# Mutating a helical minibinder against a LuxR-type domain protein

The target was an HTH luxR-type domain-containing protein from Eubacteriales, possibly represented here by only part of its sequence. The site spanned several helices and their connecting loops, and the binder was a 69-residue design with two helices. Nothing here was measured: every structure and outcome is a computed prediction.

Target: MSQITFEENYRQVYRDLYRFALYTLGNPQDAEDVVSDAVVDAYQSYGKLRNQEAFRAWIFKILTAKCKRKLKEYVNKTVELEESGLAQEDREWTVEESQDVRDAFFTLSEEERLIISMSVFGGYNSKEIGKSLLIRDTTVRSKLSRAFDKMQKVLEGQKGGAYEAG

Starting binder: MSEREIREAFRREYERSVERYIRVLAEDSDDDDDDDDRRRMLRIAIRLLRFAMELALALALRRYRAARR

The two are predicted to dock like this:
């Protein structure tokens, strides 16, 4: 099987992996740790990958499992928050504009966050998500619709929402 | 690679992510024709992608600046 190298494939998706983990977990240190763990596992199993076009879905599946396990740990104990002051010092991007969407996202359940992250950051459609999580694509679409509805309601409450009066 | 080039790379990746998500929405569409639901999903997804890009960029710039010291 020919070999686009692992490193070439990884470089194409690395930032997407980080964004997925960071958004799913909400903790930069945990995101780095989980991505590193997923990369090690993927590297060790790379020889088993038959289809190079499946690399992105394959490594995201590994990362998704790691994130799911990490989220389960949060439920079982108090999450230790790390101060991420670097975002405040280095921002040319105002993180303040984005805090509302982050807060809304974290009102969702762990499953809802995972599914939205797979859709939005992973680029999976509902059939692919369903295969990964062993649920029907129609169930995935329903869960996505309801999760986005929950987020919208939170965002409207934070911003007054009157502009969207329809 | 400069800070400007790093920012440009992240902006391009963000734009690709938005385009990719638009394709995901199109692939998930059936004959329901609920354009309002799709527009709502897209609007929120764009904000999620922007926030994630902002955080990833901040981390990348931190590492770049630390490496220059």
């Amino acid at each position: 099987m020919s070999q686009i190298t692992f490193e070439e494939n990884y470089r194409q998706v690395y930032r997407d992996l980080y964004r997925f983990a960071l958004y799913t977990l909400g903790n930069p240190q945990d995101a780095e740790d989980v991505v590193s763990d997923a990369v090690v596992d993927a590297y060790q199993s790379y020889g088993k990958l038959r289809n190079q076009e499946a690399f992105r879905a394959w490594i995201f599946k590994i990362l998704t499992a790691k994130c799911k396990r990490k989220l389960k740990e949060y439920v079982n104990k108090t999450v230790e928050l790390e101060e991420s002051g670097l975002a405040q010092e280095d921002r040319e991007w105002t993180v303040e504009e984005s805090q509302d969407v982050r807060d809304a996202f974290f009102t969702l359940s762990e499953e809802e966050r995972l599914i939205i992250s797979m859709s939005v950051f992973g680029g999976y459609n509902s059939k692919e998500i369903g295969k990964s999580l062993l649920i029907r694509d129609t169930t995935v679409r329903s869960k996505l619709s309801r999760a986005f509805d929950k987020m919208q309601k939170v965002l409207e409450g934070q911003k007054g929402g009157a502009y969207e009066a329809g | 690679m400069s800070e400007r080039e790093i920012r440009e790379a992240f902006r391009r990746e963000y734009e690709r992510s938005v385009e990719r998500y638009i394709r995901v929405l199109a692939e998930d569409s059936d004959d329901d024709d609920d354009d309002d639901d799709r527009r709502r999903m897209l609007r929120i997804a764009i904000r999620l992608l922007r926030f994630a890009m902002e955080l990833a960029l901040a981390l990348a710039l931190r590492r770049y600046r630390a490496a220059r010291r």

Each candidate carried mutations in the binder and was compared with the template, the best design up to that point.

## F51I and E54L

Should F51I and E54L be adopted, the model indicated, the target would be held about equally tightly. On helix 2, isoleucine exchanged phenylalanine's contacts with target Y23 and R102 for W93 and V101, while leucine gave up a hydrogen bond to target S98. That bond seemed dispensable here. The template was unchanged.

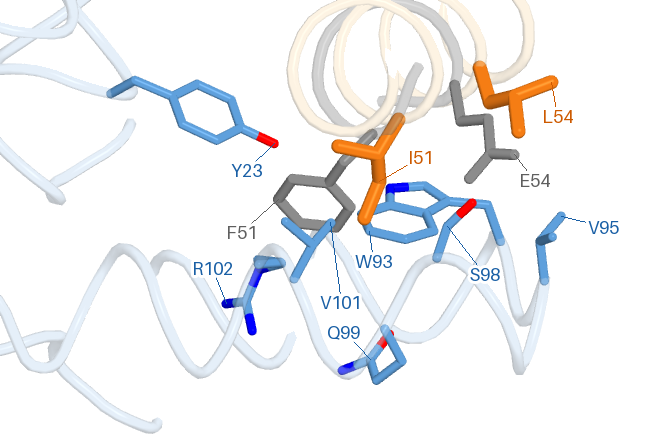
F51I and E54L near target Y23, W93, S98 and V101, with old side chains gray, new ones orange and target residues blue. In every panel, a dashed line is a polar contact in that particular model; the discussion ignores those that don't recur across predictions.

## S17E, Y21V and R62F

Against the template, S17E, Y21V and R62F gave far worse predicted binding, with no reliable placement of the binder. On helix 1, S17 had hydrogen-bonded to target R19, and Y21 had rested on target S119 and V120; binder R62 had no regular partner. Valine may have been too short to replace the ring.

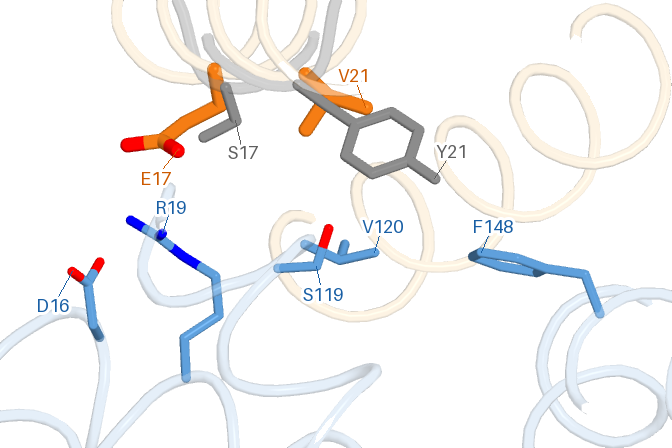
Y21V and S17E with target D16, R19, S119 and V120.

## I44H and R63M

Once I44H and R63M were introduced, the predicted interaction weakened sharply and the binding position became uncertain. Binder I44 had nestled against target F148, M151 and Q152, a largely greasy patch that may suit polar histidine poorly. Methionine also could not make R63's salt bridge to target E32.

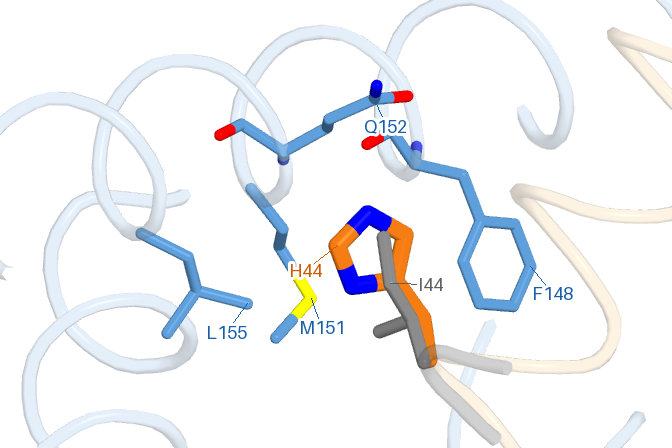
I44H, laid onto the earlier pose, with target F148, M151 and Q152.

## E13A, E54Q and R65V

Predicted affinity after E13A, E54Q and R65V was reduced. Alanine lost E13's salt bridge to target R19 and only grazed R15. Glutamine 54 moved from target S98 to W93, and position 65 stayed unengaged. Removing an acid beside two target arginines was a plausible cost.

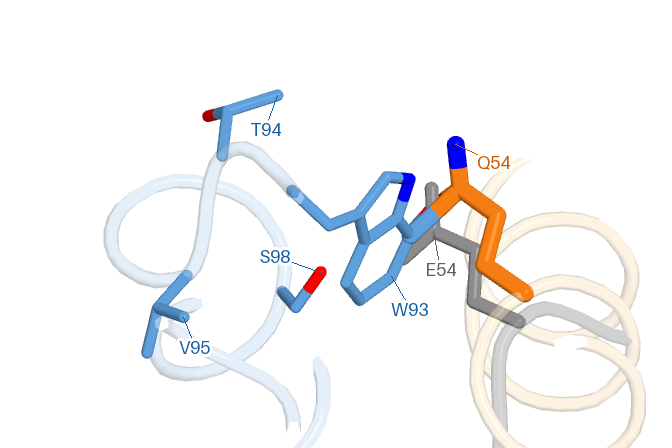
E54Q with target W93 and S98.

## Y21K and V24R

With Y21K and V24R adopted, the modelled hold on the target was much weaker, and no trustworthy arrangement emerged. Binder Y21 had covered target S119 and V120, and V24 had lain against the target's G123–N125 loop. Long, charged side chains probably fitted these close contacts badly.

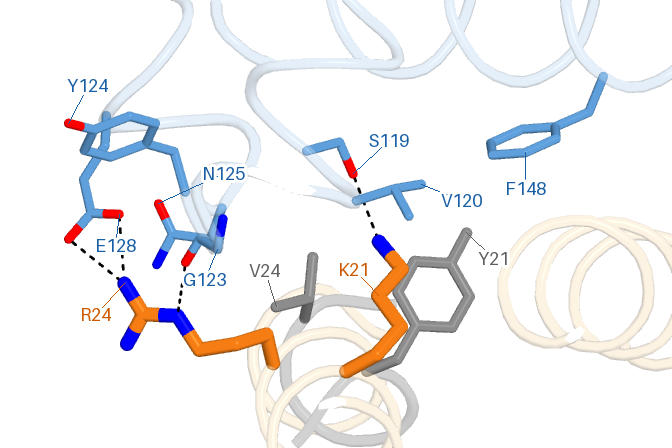
V24R and Y21K with target S119, V120, G123, Y124 and N125.

## F10L and M53R

F10L and M53R registered as roughly equivalent to the template in predicted binding. Binder F10 had only brushed target R15, and neither new residue found a lasting partner. Little changed at the interface, and the template stayed.

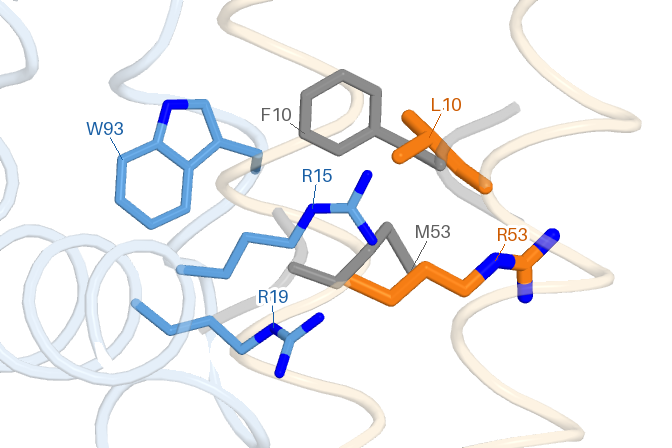
F10L and M53R with target R15, R19 and W93.

## R7Y, R20H and A52T

Once R7Y, R20H and A52T went in, the computed interaction weakened. Histidine 20 hydrogen-bonded to the backbone of target G123 but lost arginine's salt bridge to target D16, perhaps the more valuable contact. Threonine 52 kept alanine's partners, target Y23 and F121, and position 7 remained uninvolved.

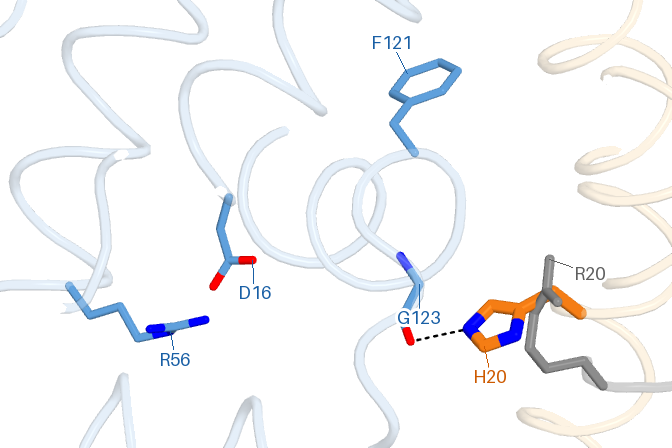
R20H with target D16, R56 and G123.

## F51Y and M53Y

Expected affinity after F51Y and M53Y improved. Tyrosine 51 kept the ring against target Y23, S98 and R102, where a hydroxyl could suit the partly polar surroundings, while tyrosine 53 made no persistent contact. The pose shifted, bringing binder R20 against target R56, but the contacts did not clearly explain the gain. This candidate became the template.

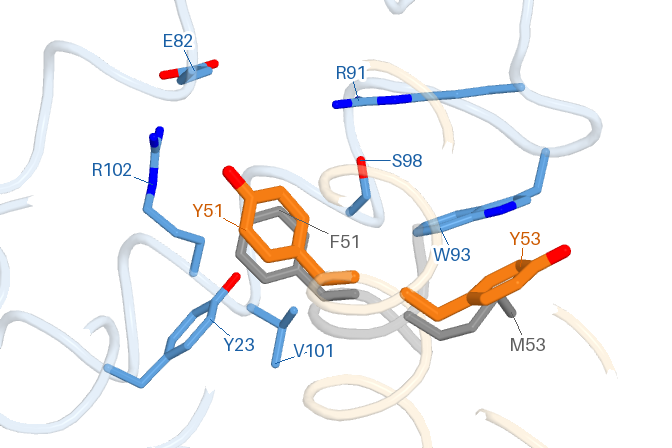
F51Y and M53Y with target Y23, W93, S98 and R102.

## D28Y, E54R and R62F

Should D28Y, E54R and R62F be adopted, the prediction ran, the target would be held far more weakly. At the end of helix 1, tyrosine 28 leaned on target R141 but lost aspartate's hydrogen bonds to target S126. Arginine 54 added bonds to target T94 and S98, and phenylalanine 62 found no partner. The binder also shifted, breaking its E13 and R20 salt bridges to target R15 and D16. The new bonds apparently could not offset these losses.

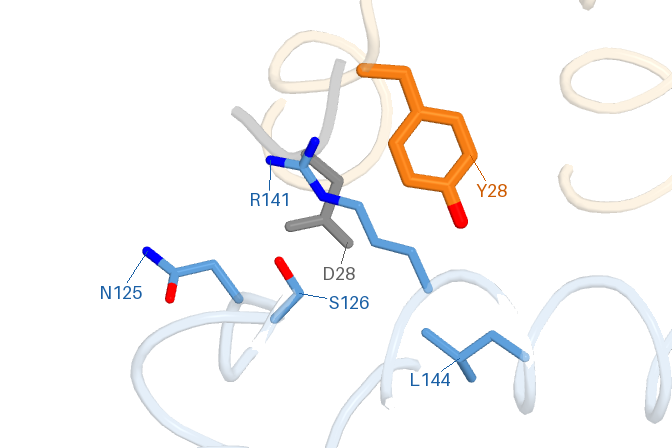
D28Y with target N125, S126 and R141.

## F10Y and M41R

Compared with the template, F10Y and M41R were worse in predicted binding. Tyrosine 10 lost the contact that phenylalanine had made with target R15 in the template. Arginine 41 still lay against target F148, but put a charge where nonpolar methionine had been. Either mutation could have contributed.

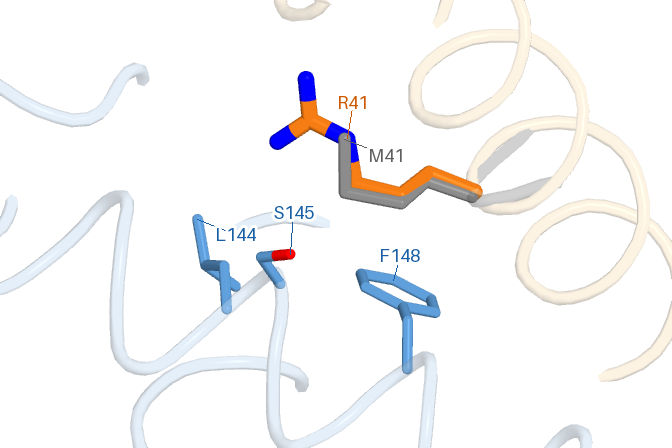
M41R with target L144, S145 and F148.

## D28W and L48E

Once D28W and L48E were introduced, the modelled interaction weakened greatly, leaving the pose unresolved. Tryptophan removed the carboxylate that had bonded to target S126. Binder L48 had sat among target V101, F105 and M151, where burying glutamate's charge would probably be costly.

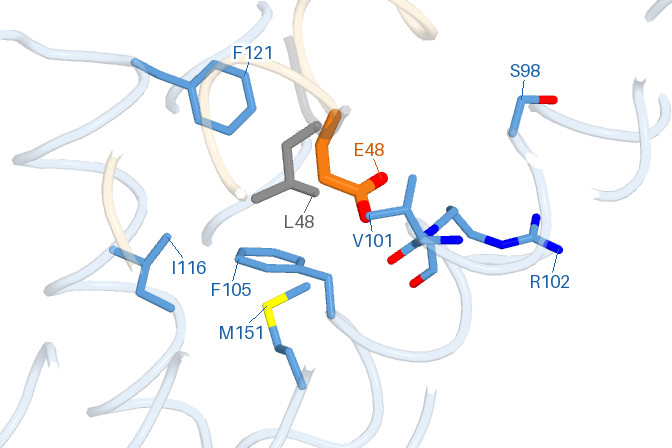
L48E, laid onto the earlier pose, with target V101, F105 and M151.

## R20L, R47L and R62K

Predicted affinity after R20L, R47L and R62K fell. Leucine 20 disengaged, forfeiting the salt bridge to target D16. Leucine 47 touched target W93 and V101 but could not replace arginine's hydrogen bond to the target E97 backbone. Lysine 62 stayed peripheral. Binder R40 also lost its bonds to target S145, so polar losses offered a likely explanation.

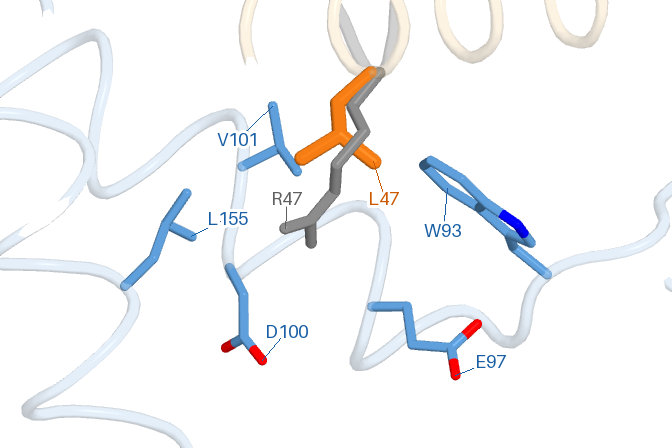
R47L with target W93, E97, V101 and L155.

## A9E, F10Y and S17A

With A9E, F10Y and S17A adopted, the target was predicted to be held more tightly. Glutamate 9 formed a salt bridge with target R15 where alanine had had no partner, and tyrosine 10 added a hydrogen bond to the same arginine while keeping the ring contact. Alanine 17 gave up only a glancing touch on target D16. Farther away, binder R62 paired with target E89.

F10Y had not engaged R15 when paired with M41R, so its contribution seemed to depend on context. This candidate became the template.

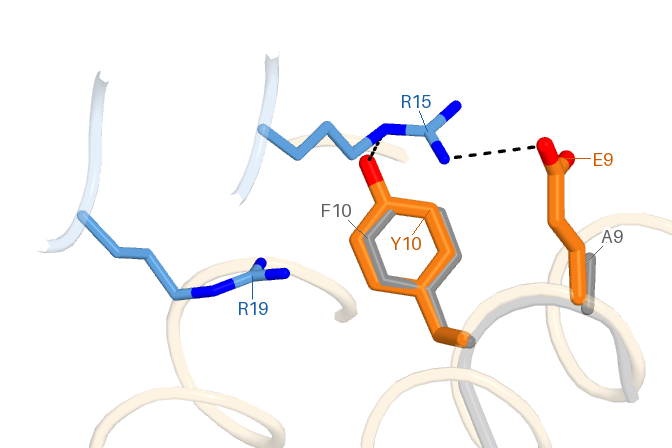
F10Y and A9E with target R15 and R19.

## R20A and A52L

R20A and A52L came out far worse than the template in predicted binding. Alanine 20 could not reach target D16, R56 or G123. Leucine 52 met the same target rings as alanine, Y23 and F121, and its bulk may have crowded them. Binder Y10 also stopped resting on target R15.

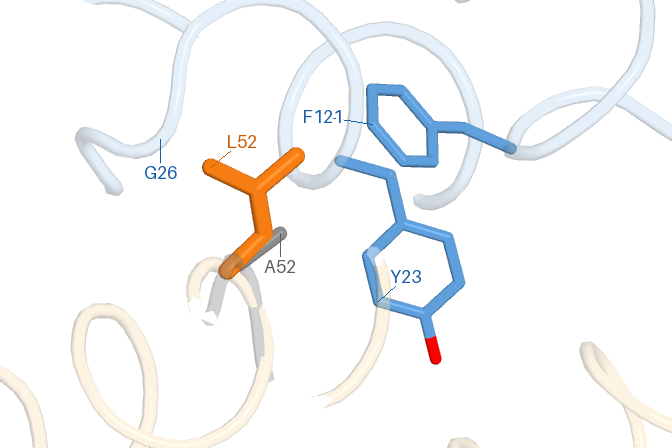
A52L with target Y23, G26 and F121, the old binder laid onto the new pose.

## R20D, R40Y and Y51W

Once R20D, R40Y and Y51W were in place, the predicted interaction weakened. Aspartate 20 made no stable contact, consistent with repulsion from target D16. Tyrosine 40 lay against target F148 and Q152 but lost arginine's bonds to S145 and D149. Tryptophan 51 spread to target L81, F106 and F121, yet lacked the hydrogen bond to target R102 that tyrosine made in this template. Broader packing apparently did not repay the polar losses.

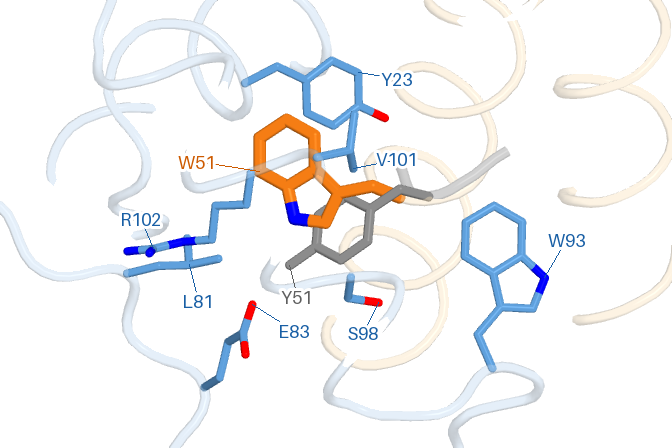
Y51W with target Y23, L81, S98 and R102.

## V24I, E27K and L48E

Computed affinity after V24I, E27K and L48E dropped steeply, and the binder could not be placed with confidence. Binder V24 had fitted against the target's G123–N125 loop, E27 had hydrogen-bonded to N125, and L48 had touched target F105 and F121. Charge at position 48 was again suspect, though never tested alone.

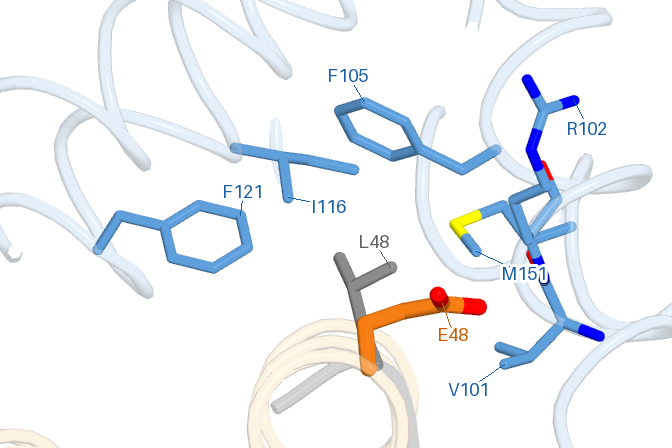
L48E, laid onto the earlier pose, with target F105, F121 and M151.

## E13L and E27Y

Should E13L and E27Y be adopted, the model suggested, the target would be held much more weakly. Leucine 13 lost the salt bridges to target R15 and R19, and tyrosine 27 replaced a hydrogen bond to target N125 with simple packing. The pose moved, also separating binder R20 from target D16. The two glutamates may have helped hold helix 1 in position.

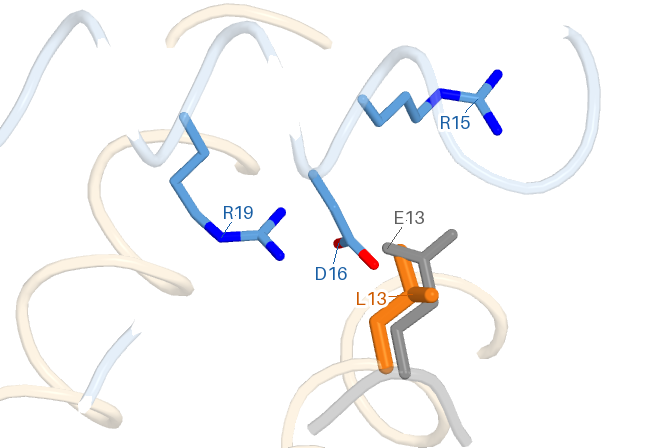
E13L with target R15, D16 and R19.

## The final design

The best design carried F51Y and M53Y together with A9E, F10Y and S17A. Its predicted binding was far better than the start's, with a confidently modelled interface.

Final binder: MSEREIREEYRREYERAVERYIRVLAEDSDDDDDDDDRRRMLRIAIRLLRYAYELALALALRRYRAARR

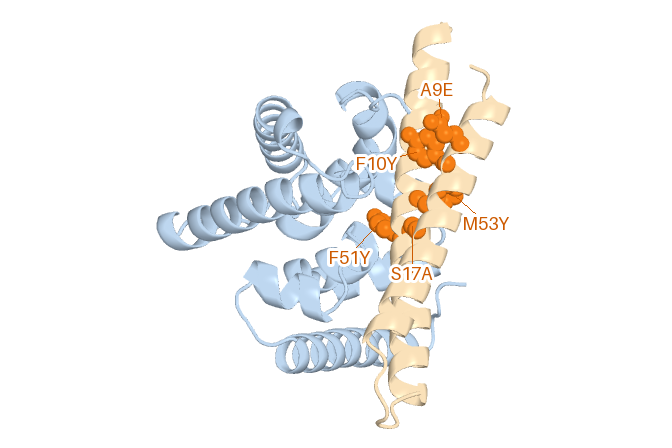
The final complex, with the target pale blue, the binder pale orange and side chains that differ from the start as orange spheres.

## What the predictions favored

Mutations always came in groups, so preferences at single positions remained inferences.

On helix 1, the predictions favored matched charges: glutamates at binder positions 9 and 13 and tyrosine at 10 around target R15 and R19, and arginine at 20 opposite target D16. Every candidate that replaced E13 or R20 fared worse. Binder Y21 and V24 supplied close packing, while acidic E27 and D28 hydrogen-bonded to target N125 and S126.

On helix 2, they favored nonpolar side chains at binder 41, 44, 45, 48 and 49, facing target F105, V120, F121, F148 and M151. Position 52 appeared best left as a small alanine, with tyrosine at 51 beside target Y23 and R102. Arginines at 40 and 47 bordered this core, bonding to target S145, D149 and the E97 backbone.

The predictions argued against placing charged or polar groups in that core, enlarging position 52, or trading the surrounding salt bridges and hydrogen bonds for hydrophobic bulk.